# Designing a minibinder for a Sulfuricella PqqD family protein

The surface this binder covers is a β-sheet with helices along one edge, mixing aromatic and aliphatic side chains with several acidic ones. It belongs to the HPr-rel-A system PqqD family protein from Sulfuricella. All structures and binding effects described here are computed, and none is measured.

Target sequence: MRLNQKWQVAAENELLYHSWGDEFVVYNGATGDTHLLGLAAAQVLLKLQQAPADTVSLAEWIAPLQQIEPDDEFVFFIEQILTDFDSLGIIEHTQL

Starting binder, 64 residues: SNIRTLKGPGFKTFSPEEPEYWIERLKKLVEEYRREGKEKEAELMKKQYENVKRDWEEYKRLYQ

Modelled complex:
């Protein structure tokens, strides 16, 4: 089922991550792009830097940090963040 | 929006996102990296800052 497909940070990215206050910045050395991230997007990326994960697992991990329920609405929110990261070349599906 | 992106060099089309906003943020980021003693990272962000500032000044000069 495609909803259980795992995401990972795309191979050979050189991500430089920095945070201050409520703002999070990542520079991608492979593309030269700079991204300003909100809290949820930053938590998604940091988790994926640790290990591949699917959409539902990310939602379940992040929801408690933000003191909300990992309901379908939140899963959709996380999916949109993943879609944006994918379109930017930051993440990709794993081979398995 | 949870992600805002400044595209790197090699893109010919100037981004519609607020260049003055990016200039201010990049300048602040250079200062933060230097405060932390991260000179390599600061220099990378300084180059981004200079590129955006240059491109915005050129755009304003050509299209005013």

The binder lays a short strand alongside target residues T34 to G38 and sets its second and third helices across the sheet. Each round edits the template, meaning the best design so far, and is compared with it.

## The sheet face and the paired strand

Round 1. Binder Y21, in the second helix, rests against target L36. True or false: Y21R would outperform the template.

Result: True, by a wide predicted margin. The arginine forms a salt bridge with target E23, so matching this acidic site probably matters more than the tyrosine's packing. Y21R enters the template.

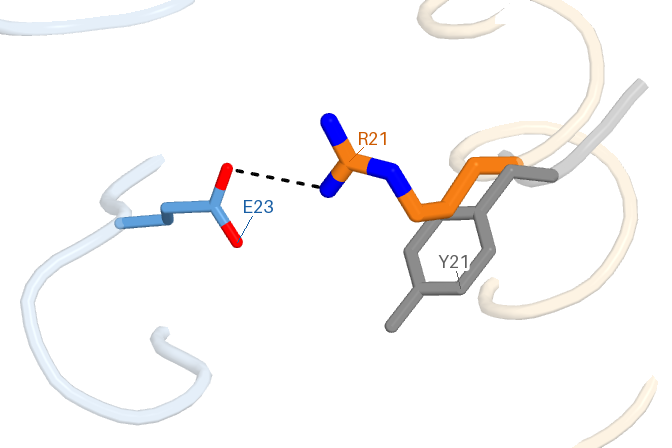
Y21R near target E23, with the old binder overlaid on the new pose; the old side chain is gray, the new one orange and target residues blue. The close-ups each come from a single predicted structure, whose polar contacts are dashed; the text follows the consensus of the predictions, so the two can differ.

Round 2. Binder T5, in the strand, hydrogen-bonds to target H35. In the second helix, W22 touches target W20, E23, V25 and L36, and L29 touches target H18 and W20. How does T5R+W22H+L29W affect recognition?

Result: Predicted recognition suffers badly, and the variant cannot be placed reliably. The larger residues at 5 and 29 may crowd the interface, but no single edit can be blamed.

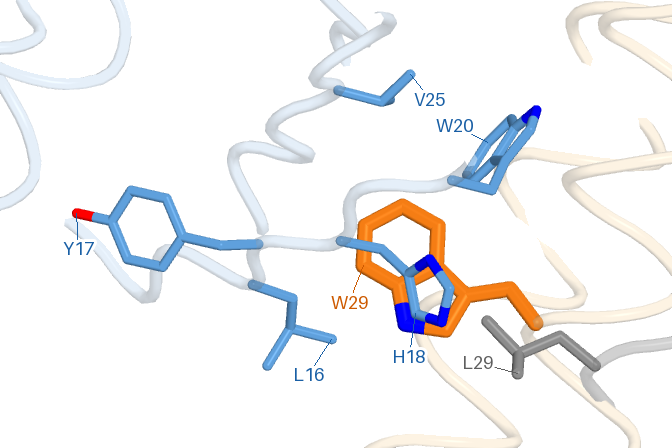
L29W with target L16, Y17, H18, W20 and V25.

Round 3. Binder Q48, in the third helix, lies against target Y27 and hydrogen-bonds to target H18 and T34. Would Q48A hurt binding?

Result: No, it is predicted to help. Alanine gives up both hydrogen bonds but still touches target Y27, and binder K40 gains a salt bridge with target E14. A small side chain probably lets the helix settle more comfortably. Q48A is carried forward.

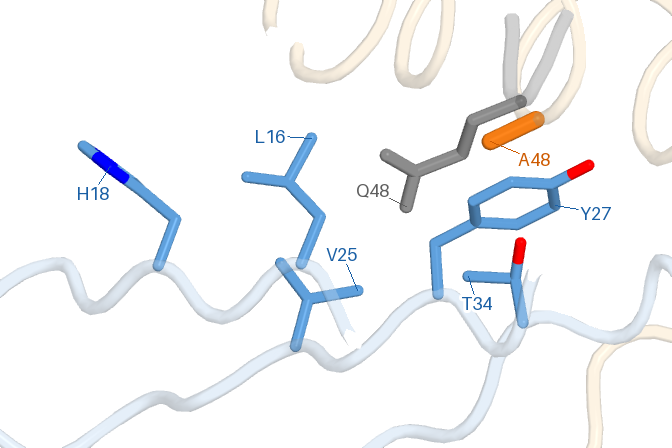
Q48A with target L16, H18, V25, Y27 and T34.

Round 4. Binder I3, in the strand, nestles against target L37, A41 and F85. Just past the strand, L6 pairs its backbone with target T34 and touches target L36, while A48 meets target Y27. True or false: I3K+L6D+A48K would beat the template.

Result: False, it is expected to do far worse, and no dependable binding mode emerges. All three edits put charges into nonpolar contacts, where shedding water is probably costly.

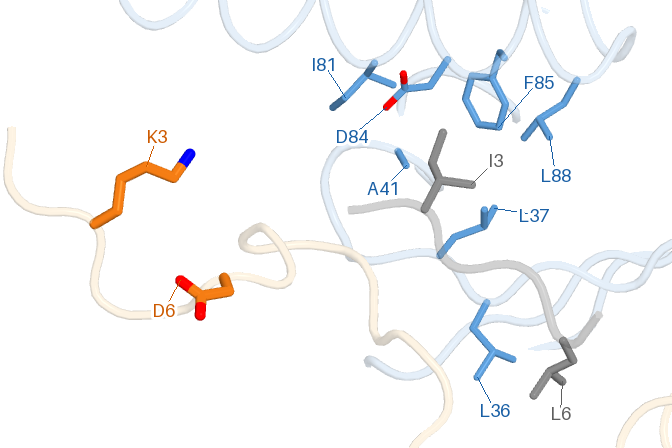
I3K and L6D, overlaid on the template's pose, with target L36, L37, A41, I81, D84, F85 and L88.

## The helices across the sheet

Round 5. Binder R25, in the second helix, leans on target W20 and forms a salt bridge with target E23. What does R25K do to recognition?

Result: It looks essentially the same in the prediction. Lysine keeps both contacts, suggesting that either long, positive side chain serves. The template keeps R25.

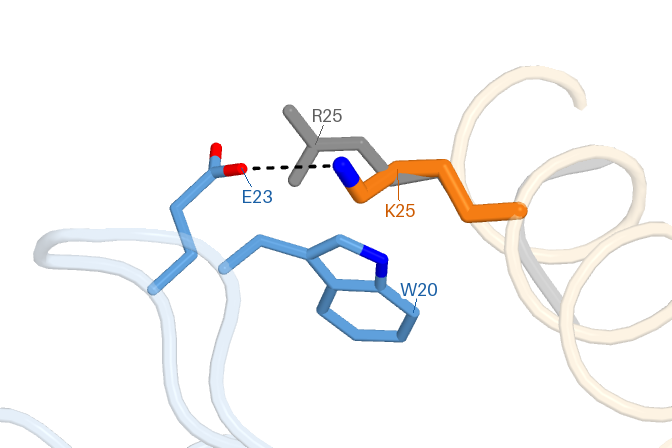
R25K with target W20 and E23.

Round 6. Binder F14, in a loop, touches target L36, R21 now only grazes target E23, and E41 in the third helix contacts target L16. Would F14Y+R21E+E41R weaken binding?

Result: Yes, severely, according to the prediction. Binder Y14 and R41 keep their predecessors' contacts, but E21 brings a negative charge close to target E23. Repulsion is a plausible cause, though untested on its own.

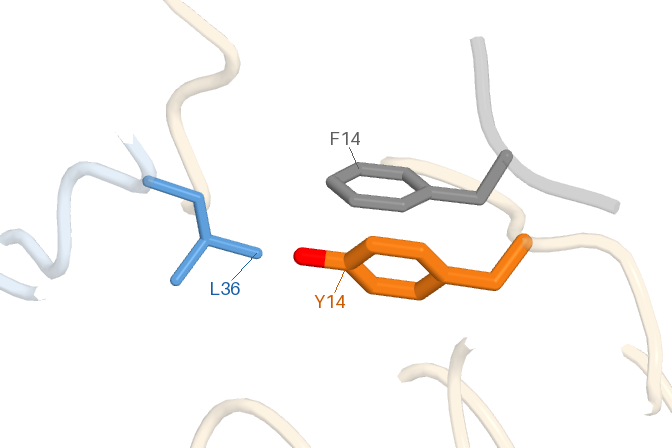
F14Y with target L36.

Round 7. Binder R25 contacts target W20 and E23, L29 contacts target H18 and W20, and L44 in the third helix spans target E14, L16 and Y27. True or false: R25Q+L29M+L44V would improve on the template.

Result: False, predicted binding falls sharply. Methionine adds a contact with target V25, but glutamine loses the salt bridge and valine no longer reaches target E14. The bridge from binder K40 to target E14 also goes, and these losses may add up.

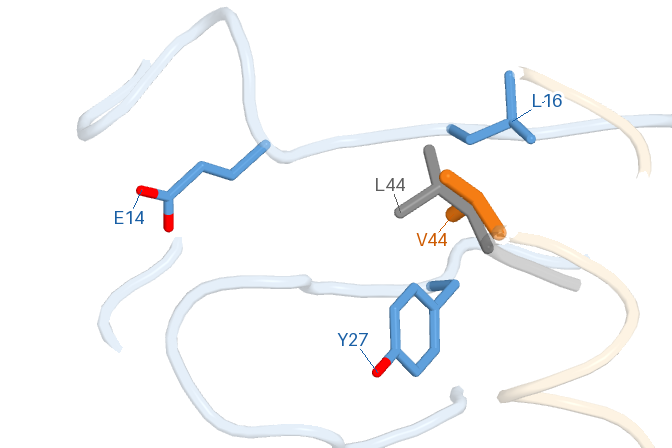
L44V with target E14, L16 and Y27.

Round 8. Binder R25 and L29 both touch target W20, with R25 also reaching target E23 and L29 target H18. In the third helix, M45 rests on target L16. How does R25Y+L29E+M45F change recognition?

Result: Recognition is predicted to suffer. Phenylalanine still meets target L16, tyrosine loses the salt bridge, and glutamate hydrogen-bonds to target H18 but leaves target W20. The new bond apparently cannot offset the losses.

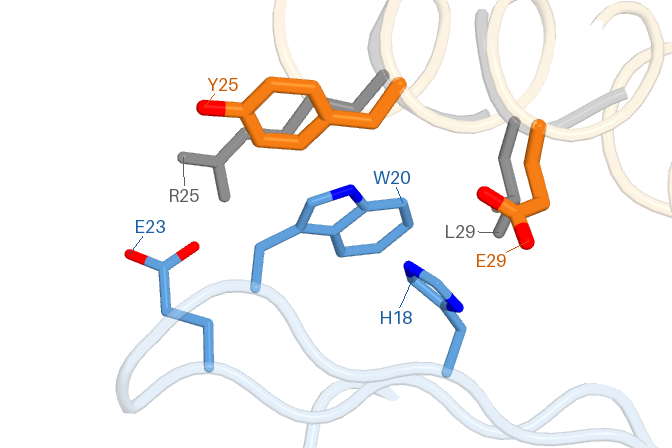
L29E and R25Y with target H18, W20 and E23.

Round 9. Binder A48 sits against target Y27. Would A48V hurt binding?

Result: Yes, the predicted loss is large. Valine touches both target Y27 and T34, but binder N51 loses its hydrogen bond to the backbone of target G32, and binder L44 and V52 lose contacts too. Unlike the flexible glutamine first found here, branched valine can hardly bend aside and probably props the helix away.

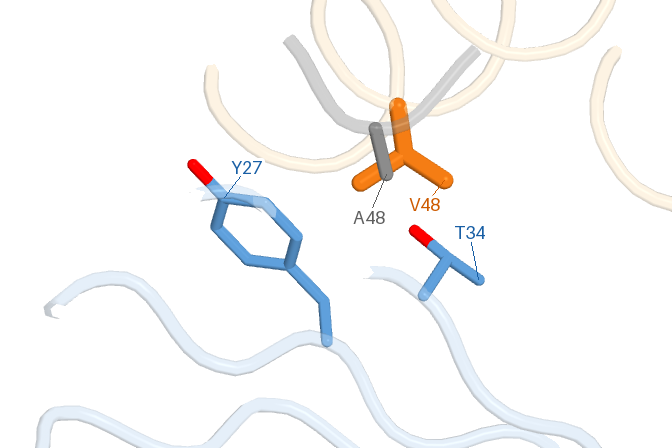
A48V with target Y27 and T34.

Round 10. Binder K7, in the loop after the strand, forms a salt bridge with target D33. P9 in the first helix has no lasting partner, and W22 touches target W20, E23 and L36. True or false: K7R+P9R+W22Y would outperform the template.

Result: False, the two are predicted to tie. Binder R7 preserves the bridge, R9 finds no regular partner, and Y22 keeps its contacts while adding a hydrogen bond to target E23. The interface chemistry changes little, and the template stays.

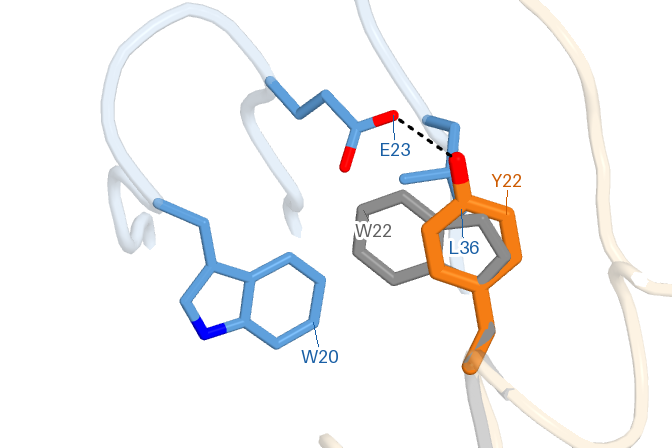
W22Y with target W20, E23 and L36.

## The paired strand and its surroundings

Round 11. Binder I3 lies against target L37, A41 and F85. What is the effect of I3T on recognition?

Result: Computed recognition declines. The binder repositions, threonine touches target L36 instead, and binder N2 loses its hydrogen bonds to target G38 and A41. Isoleucine's hydrophobic bulk probably holds the strand in register.

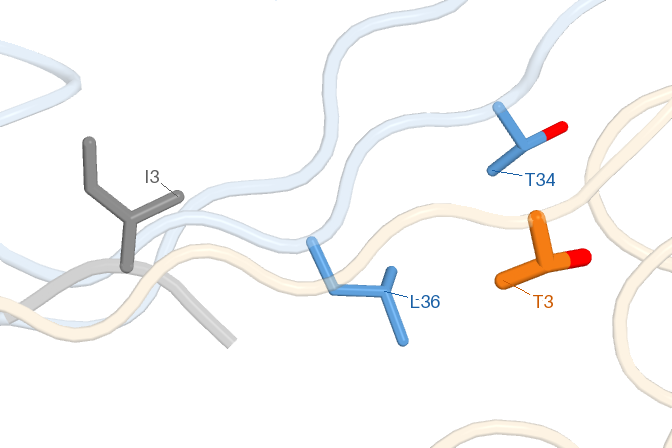
I3T with target T34 and L36, the old binder overlaid on the new pose.

Round 12. Binder T5 touches and hydrogen-bonds to target H35. Would T5Q weaken binding?

Result: Yes, it is predicted to. The binder moves, glutamine meets target L36 instead of H35, and binder N2 again loses its hydrogen bonds. Threonine favors strands, and its short reach probably suits the histidine better.

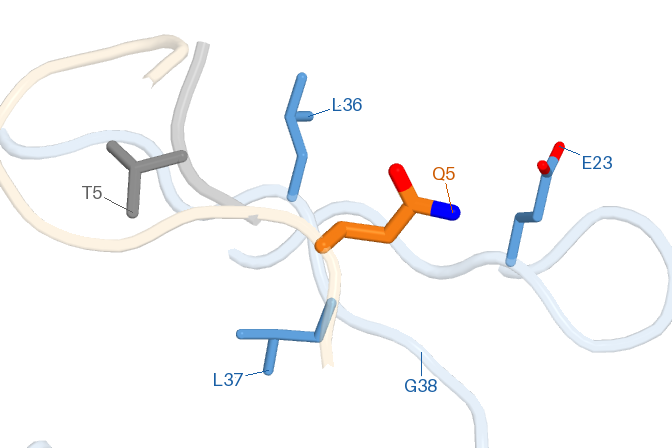
T5Q with target E23, L36, L37 and G38, the old binder overlaid on the new pose.

Round 13. Binder R4 and L6 pair their backbones with target L36 and T34, respectively. L6 also touches target L36, and V52 in the third helix touches target T34. True or false: R4E+L6M+V52S would beat the template.

Result: False, it is modelled as far weaker. Binder E4 keeps its backbone bond, but M6 loses its own and only brushes target L36 and L37, while S52 hardly reaches target T34. Looser pairing and packing may both contribute.

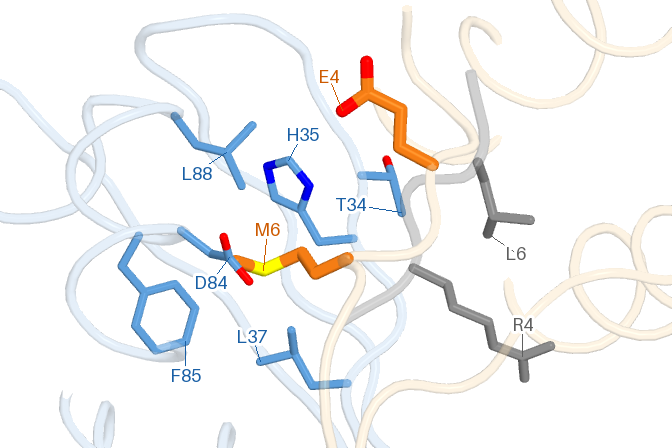
L6M and R4E with target T34, H35, L37, D84, F85 and L88, the old binder overlaid on the new pose.

## Around target Y27 and D33

Round 14. Binder K7 bridges to target D33, R21 grazes target E23, and A48 contacts target Y27. How does K7R+R21Y+A48E affect recognition?

Result: Predicted recognition drops steeply. Arginine keeps the bridge, tyrosine hydrogen-bonds to target E23, and glutamate to target T34, yet binder K40 and L44 lose contacts. Undoing Y21R and enlarging position 48 are both suspects, given the earlier single edits.

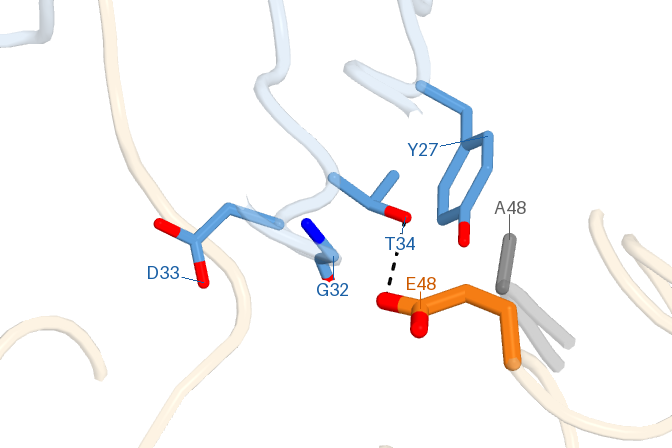
A48E with target Y27, G32, D33 and T34.

Round 15. Binder K47, in the third helix, makes only glancing contact with target Y27. Would K47I hurt binding?

Result: No, little effect is expected. Isoleucine settles against target Y27 while binder L44 loses touch with target L16, perhaps an even trade. The edit is not kept.

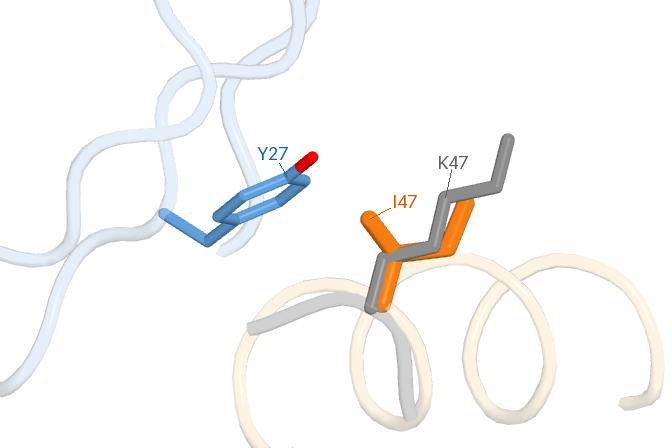
K47I with target Y27.

## The strand ends and the patch around target W20

Round 16. Binder N2, just before the strand, hydrogen-bonds to the backbones of target G38 and A41 and touches target I81. T13 in the first helix has no regular partner, and L26 in the second skims target V25 and T34. True or false: N2Q+T13E+L26F would outperform the template.

Result: True, stronger binding is predicted. Glutamine keeps both hydrogen bonds, adds one to the backbone of target A40 and reaches target F77. Phenylalanine fits against target W20, V25 and T34, while glutamate makes no lasting contact. Fuller packing at 2 and 26 may explain the gain, though neither is tested alone. All three edits join the template.

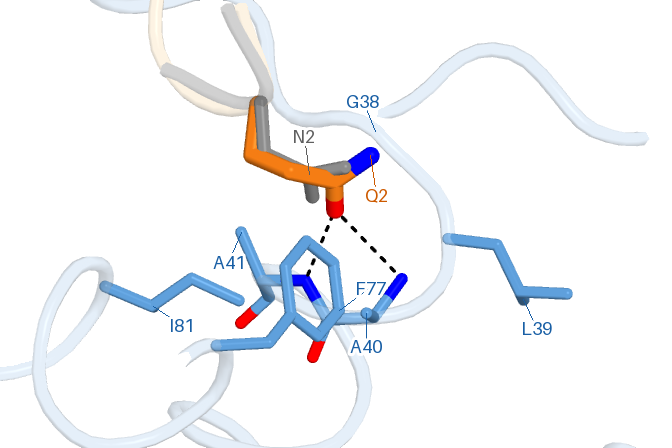
N2Q with target G38, L39, A40, A41, F77 and I81.

Round 17. Binder W22 touches target W20, E23 and L36. What does W22V do to recognition?

Result: Predicted recognition is essentially unchanged. Valine retains only the contact with target L36, so the large ring seems dispensable in this template. W22 stays.

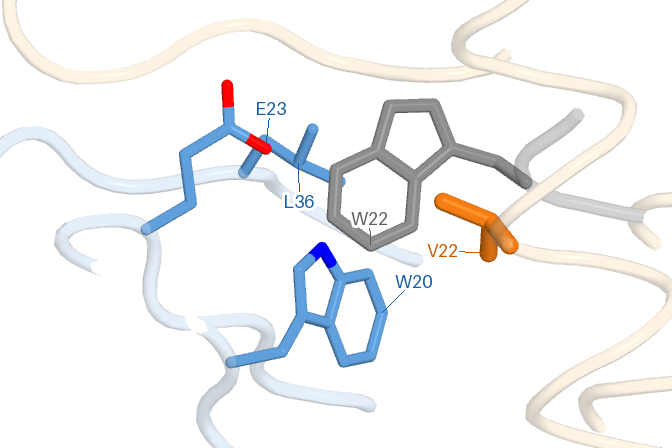
W22V with target W20, E23 and L36.

Round 18. Binder R4 and L6 make backbone hydrogen bonds to target L36 and T34, and L29 lies against target H18 and W20. Would R4F+L6K+L29S weaken binding?

Result: Yes, a large loss is predicted. Serine hydrogen-bonds to target H18 and W20, but neither binder F4 nor K6 stays in contact. Losing that strand pairing probably outweighs the new bonds.

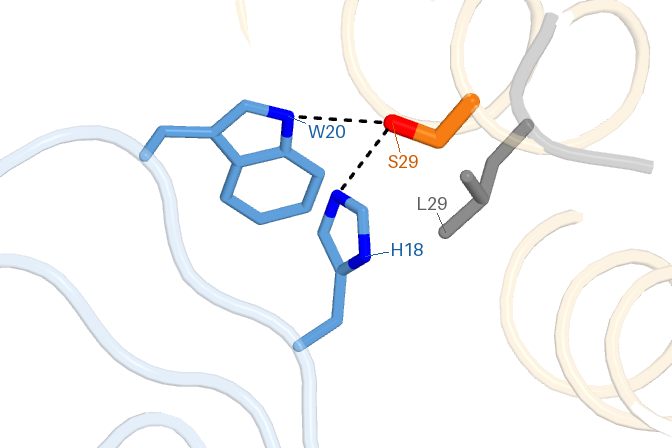
L29S with target H18 and W20.

Round 19. Binder F26 sits against target W20, V25 and T34. True or false: F26W would improve on the template.

Result: False, it is predicted to be far worse. Tryptophan still touches target V25 and T34 but loses target W20. A space that accepts leucine or phenylalanine may be too tight for a double ring.

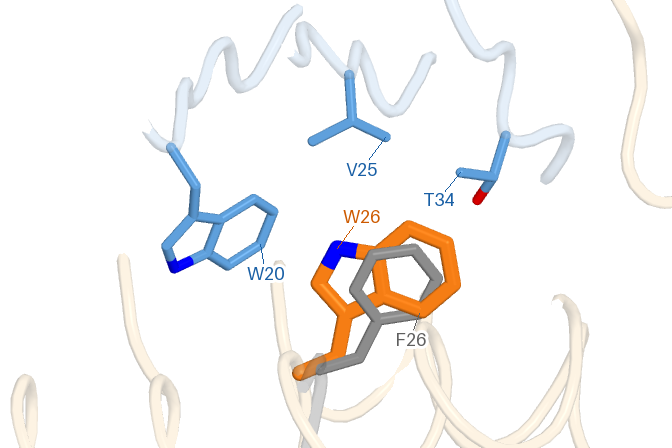
F26W with target W20, V25 and T34.

## The whole interface

The best design comes from round 16 and carries N2Q+T13E+Y21R+L26F+Q48A. It is predicted to bind far better than the starting binder, and its interface is modelled with confidence.

Final sequence: SQIRTLKGPGFKEFSPEEPERWIERFKKLVEEYRREGKEKEAELMKKAYENVKRDWEEYKRLYQ

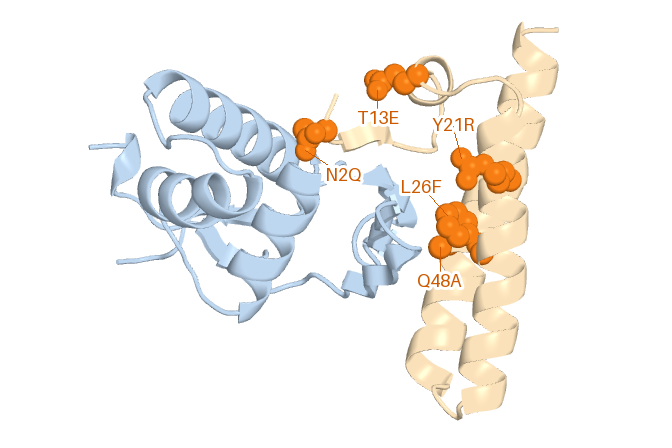
The final complex, with the target pale blue, the binder pale orange and side chains that differ from the start as orange spheres.

The predictions favor a binder strand paired with target T34 to G38. It does best with hydrophobic isoleucine at 3, against target L37 and F85, and threonine at 5, beside target H35. Glutamine at 2 and leucine at 6 look suitable, on evidence from combined edits.

Across the sheet, they favor phenylalanine at binder position 26, leucine at 29 and 44, and a small alanine at 48 against target Y27. Positive side chains suit the acidic sites: arginine at 21 and arginine or lysine at 25 near target E23, with binder K7 and K40 meeting target D33 and E14. Binder positions 22 and 47 tolerate the substitutions tried.

The predictions argue against tryptophan at 26, valine or longer side chains at 48, and edits that unseat the strand. Combined edits also caution against charges in nonpolar contacts and an acid facing target E23.